The target was a putative eukaryotic Rho GTPase.

Target sequence: MKTIKCTVLGDGGVGKTSLIVTYTTDVFPDEYIPTCIIDFSKIVLIEKTPVDLKLCDFAKYTDYDRINRLIYQNTDVFVLCFSLVSHTSLDNIVTKWKPEVAYNFPNVPCLLVGTKLDLKYDKNTINKLTTKATHVITTEEGLDAAKSIGAYRYIECSALSQVNLENVFNEAIKIVLAQKSNN

Starting nanobody sequence: QVQLQESGGGLVQPGGSLRLSCAASGFTLIIETMGWFRQAPGKEREFVAASSRSDGSTNYADSVKGRFTISTDNAKNTVYLQMNSLNSGDTAVYYCAATRFIVIFLPRPKWYDYWGQGTQVTVSS

All structures and changes in binding described here came from computation, and none from measurement.

The first candidate, L29V+I30P+W111V (numbered sequentially along the chain), was predicted to bind worse than the starting design. In the binder's CDR1, L29 had rested on target A178 and I30 on target Y152, and both had made backbone hydrogen bonds to target R153. In CDR3, W111 had covered target E140, L143 and K147. The candidate could not be placed reliably, and no single swap could be blamed.

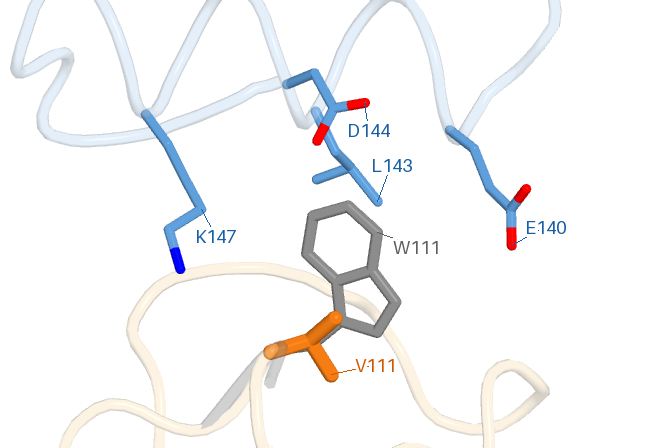
W111V beside target E140, L143, D144 and K147, overlaid on the earlier pose, with the old side chain gray, the new one orange and target residues blue. Dashes in these pictures mark polar contacts in a single prediction; the text counts only contacts that most of the models share.

F27Q+I30Y left predicted binding about the same. These CDR1 swaps replaced the ring lying against target A178 with a polar amide and put a larger side chain where I30 had met target Y152. The resulting pose was too uncertain to show new contacts, and the starting design remained the current lead.

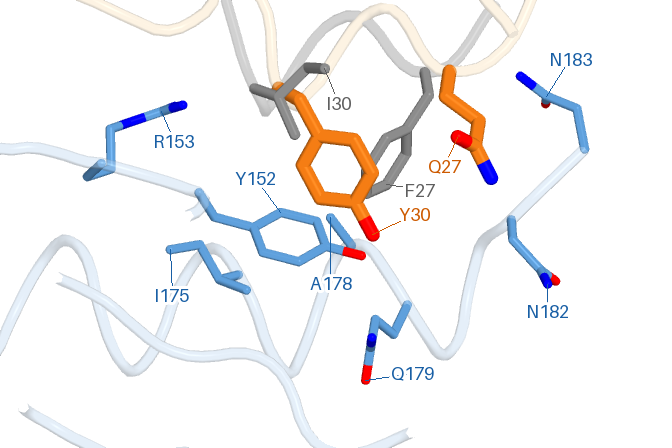
I30Y and F27Q, with target residues including Y152, R153, I175 and A178.

With F27D+E32R, the nanobody was less likely to bind, by the model. Binder E32 had sat near the similarly negative target E171, so reversing its charge might have eased a repulsion, but aspartate was a poor chemical substitute for F27 against target A178. Without a dependable pose or separate tests, the two effects could not be untangled.

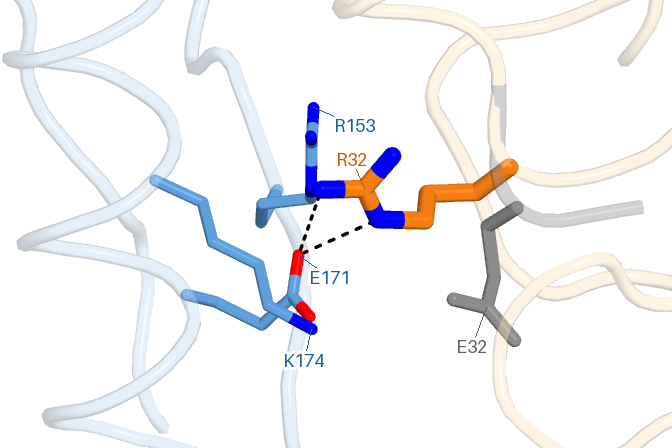
E32R near target R153, E171 and K174.

I31Y, alone in CDR1, was predicted to bind worse and was also set aside. The isoleucine had only grazed target R153, and the tyrosine version had no trustworthy placement, so the contacts did not explain the loss.

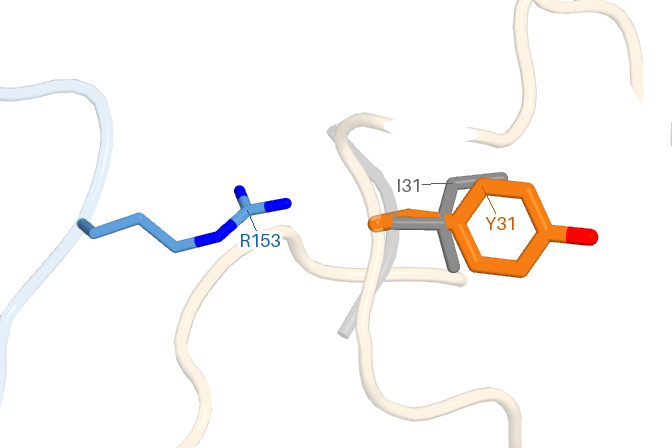
I31Y next to target R153.

The modelled interface improved with L29F, which became the current lead. Leucine at this CDR1 position had touched target A178, whereas phenylalanine extended along the same helix to K174 and I175 as well. The backbone hydrogen bond to target R153 was not seen in this model. The gain probably came from the broader nonpolar surface that the ring laid against the helix.

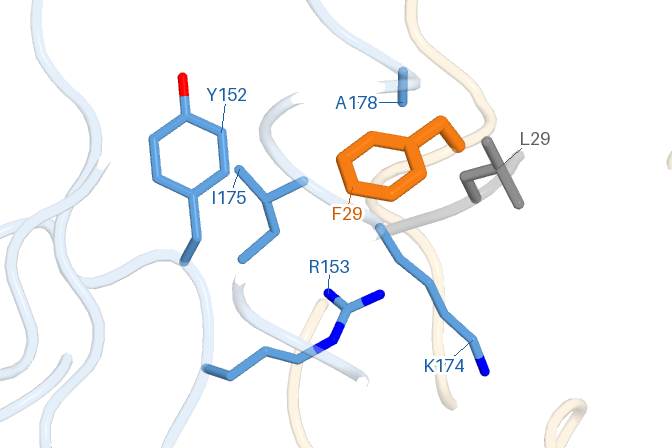
L29F among target Y152, R153, K174, I175 and A178.

L106Y+R108S+W111Y, all in CDR3, was predicted to bind better than the current lead. Binder L106 had leaned on target E140, while Y106 spread over T139, E140 and L143. Binder Y111 gave up the tryptophan's packing against target E140 and K147, kept L143 and D144, and added a hydrogen bond to D144. Position 108 had no lasting contact either way. Tyrosine's ring and hydroxyl plausibly suited this partly nonpolar, partly acidic helix, though no swap was isolated. All three were carried forward.

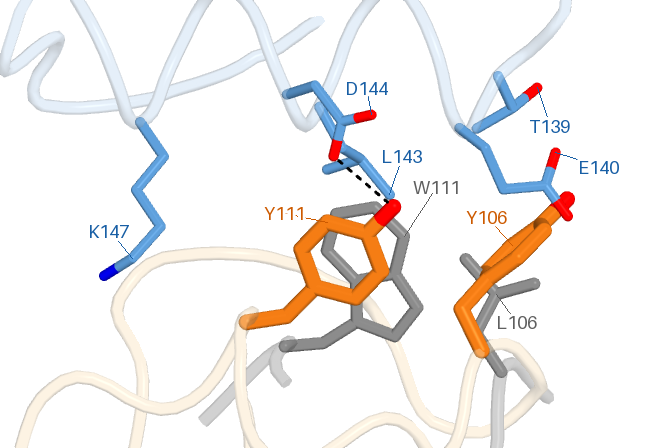
W111Y and L106Y with target T139, E140, L143, D144 and K147.

R100K+F101L+K110Y was about as likely to bind as the current lead, by the model, and was not kept. In CDR3, K100 stayed against target Y152 but bonded to the backbone of G150 instead of A151. Binder L101 retained the phenylalanine's contacts with target L143, A146, K147 and R153, losing Y154. Binder Y110 lost the salt bridge to target D144, but kept the backbone hydrogen bond to K147 and also lay against that residue. Gains and losses may have offset each other.

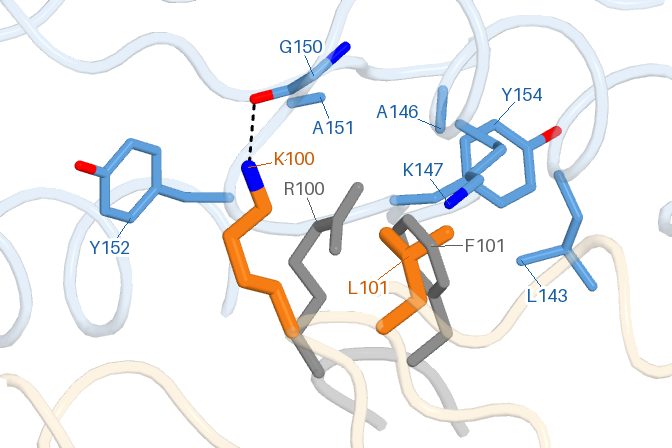
F101L and R100K with target L143, A146, K147, G150, A151, Y152 and Y154.

I104T made binding more likely, by the model, and joined the current lead. Neither residue at this CDR3 position held a steady contact with the target, so the interface offered no explanation. A smaller, more polar side chain may simply have suited the loop.

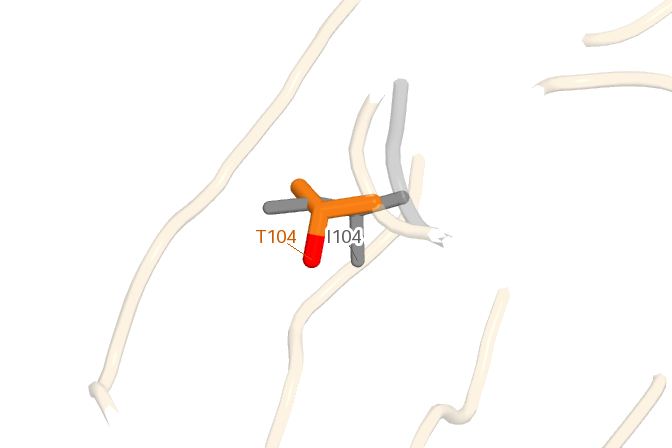
I104T, with no target residue near enough to be drawn.

With Y111T, the modelled interface deteriorated sharply. The tyrosine had lain against target L143 while hydrogen bonding to D144, and the threonine candidate had no reliable pose. Threonine also carries a hydroxyl, but was probably too short to reach the aspartate or replace the ring's packing. Y111 stayed.

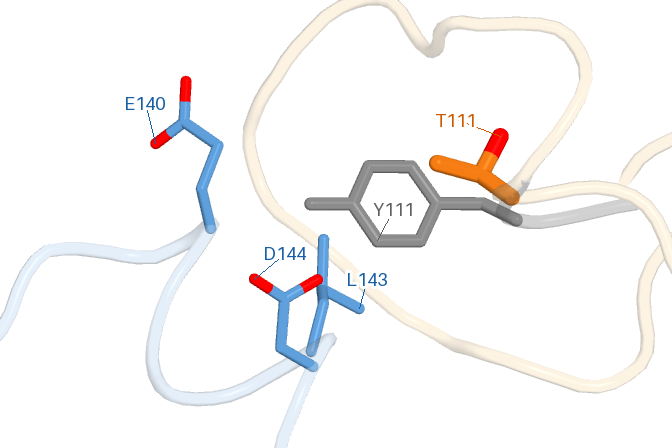
Y111T, overlaid on the earlier pose, beside target E140, L143 and D144.

F29W+R100I+I102M was predicted to bind far worse and was dropped. Binder W29 kept target A178 but lost I175, and nearby F27 lost its own contact with A178. Binder I100 still touched target Y152 and kept the backbone bond to R153, but lacked arginine's hydrogen bond to the A151 backbone. Position 102 went from brushing target L143 to no stable contact. An oversized ring at 29 and the missing arginine were both plausible causes.

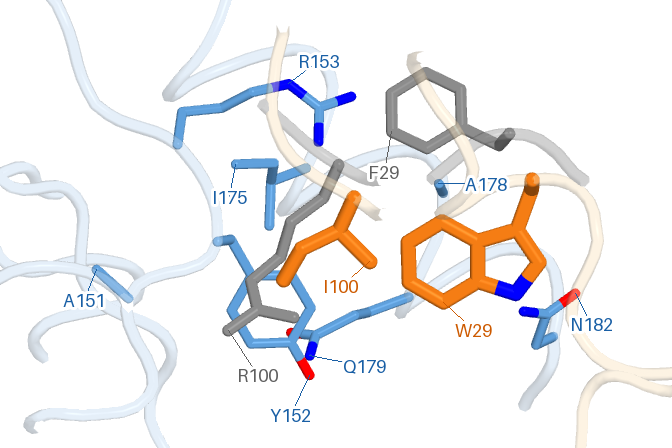
F29W and R100I, with target residues including A151, Y152, R153, I175 and A178.

Y106S left the nanobody less likely to bind, by the model. Serine kept none of the tyrosine's contacts with target T139, E140 and L143. The binder's neighbouring F105 moved onto those same residues without making up the loss, which suggested that this patch favored a ring, preferably from position 106. The current lead kept Y106.

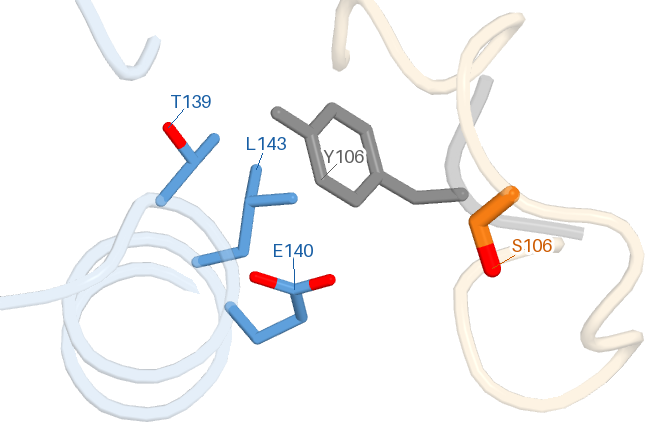
Y106S with target T139, E140 and L143.

For I30P+I102L+Y111I, predicted binding was far worse, and the candidate was discarded. No dependable pose showed what became of I30's contacts with target Y152 and R153, or I102's slight touch on L143. Proline cannot donate a backbone hydrogen bond, and isoleucine could not reproduce Y111's bond to target D144. Y111T had already pointed to position 111 as a likely contributor, although the other swaps may have added to the loss.

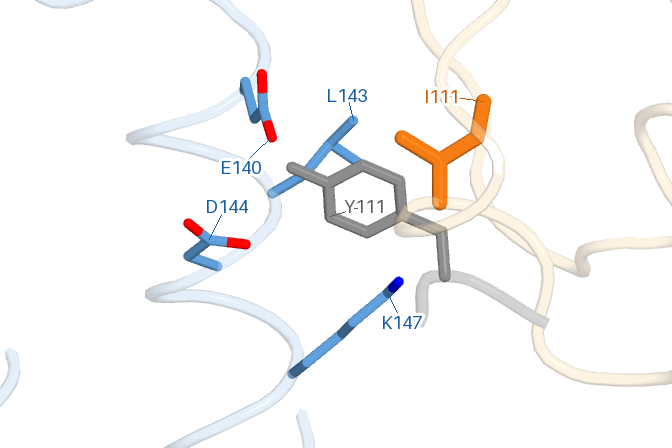
Y111I near target E140, L143, D144 and K147.

The single swap K110G made binding far less likely, by the model, so lysine stayed. It had formed a salt bridge with target D144 and a backbone hydrogen bond to K147, while the glycine candidate could not be placed with confidence. The earlier candidate containing K110Y had lost that salt bridge without an overall penalty, so charge was probably not the whole explanation. Removing the side chain may also have loosened CDR3.

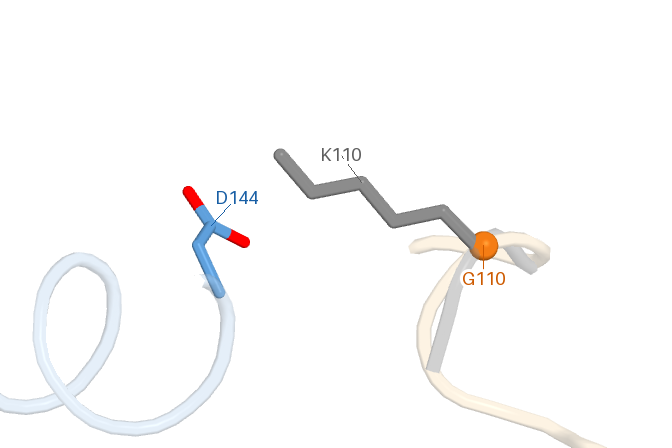
K110G, overlaid on the earlier pose, next to target D144.

R100H caused a large deterioration of the modelled interface and was not adopted. Yet histidine preserved arginine's contacts with target A151, Y152 and R153, and even added a hydrogen bond to the Y152 backbone, so the contacts did not account for the result. Since lysine had appeared in a neutral candidate and isoleucine in a much poorer one, a long, positively charged side chain may have been what mattered.

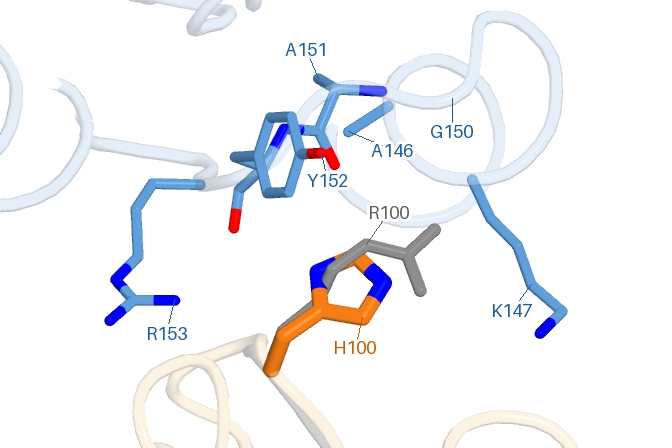
R100H among target A146, K147, G150, A151, Y152 and R153.

T99S+F105N was predicted to bind better, and both swaps were kept. Neither CDR3 position engaged the target consistently before or after, leaving the gain unexplained by contacts. As with I104T, a more polar loop may have helped, but neither swap was tested alone.

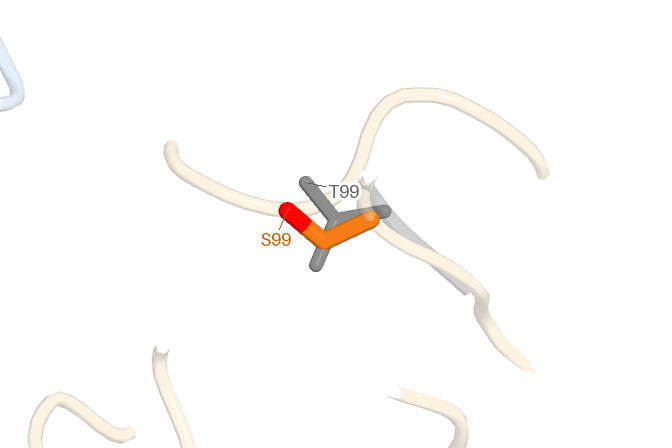
T99S, with no target residue within drawing range.

That candidate was the best overall. It carried L29F+T99S+I104T+F105N+L106Y+R108S+W111Y, had a confidently modelled interface, and was predicted to bind far better than the starting design.

Final sequence: QVQLQESGGGLVQPGGSLRLSCAASGFTFIIETMGWFRQAPGKEREFVAASSRSDGSTNYADSVKGRFTISTDNAKNTVYLQMNSLNSGDTAVYYCAASRFIVTNYPSPKYYDYWGQGTQVTVSS

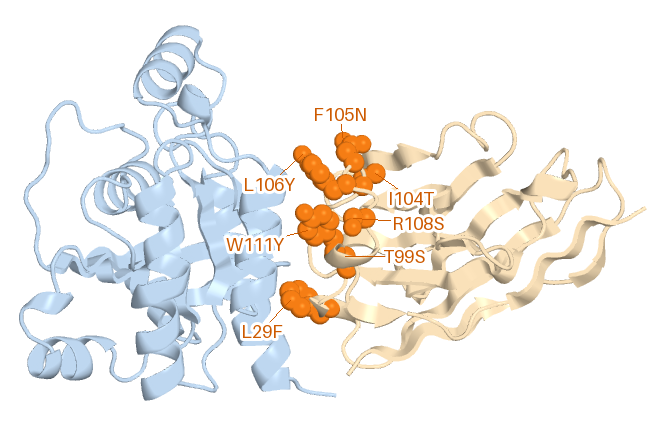
The whole final complex, with the target pale blue, the binder pale orange and side chains that differ from the start shown as orange spheres.

Taken together, the predictions favored aromatic side chains against two target helices, with backbone hydrogen bonds to the strand at R153 from binder positions 29, 30 and 100. On one helix, phenylalanine at binder position 29 covered target K174, I175 and A178, with F27 alongside. On the other, tyrosines at 106 and 111 covered target T139, E140, L143 and D144, and Y111 hydrogen bonded to D144 and the E140 backbone. Arginine was the favored choice at 100, by target A151 and Y152, as was lysine at 110, opposite D144, although K100 and Y110 were tolerated in one combination.

The nonpolar binder residues I30, F101 and V103 completed the packing, and E32 formed a salt bridge with target R153 despite remaining near E171. None of those four was tested alone. Away from the contacts, the predictions preferred threonine at 104 and, as a pair, serine at 99 and asparagine at 105. They argued most directly against short side chains at 106 and 111, glycine at 110, histidine at 100 and tyrosine at 31. Proline at 30 and valine or tryptophan at 29 also looked unfavorable in the models, but appeared only alongside other swaps.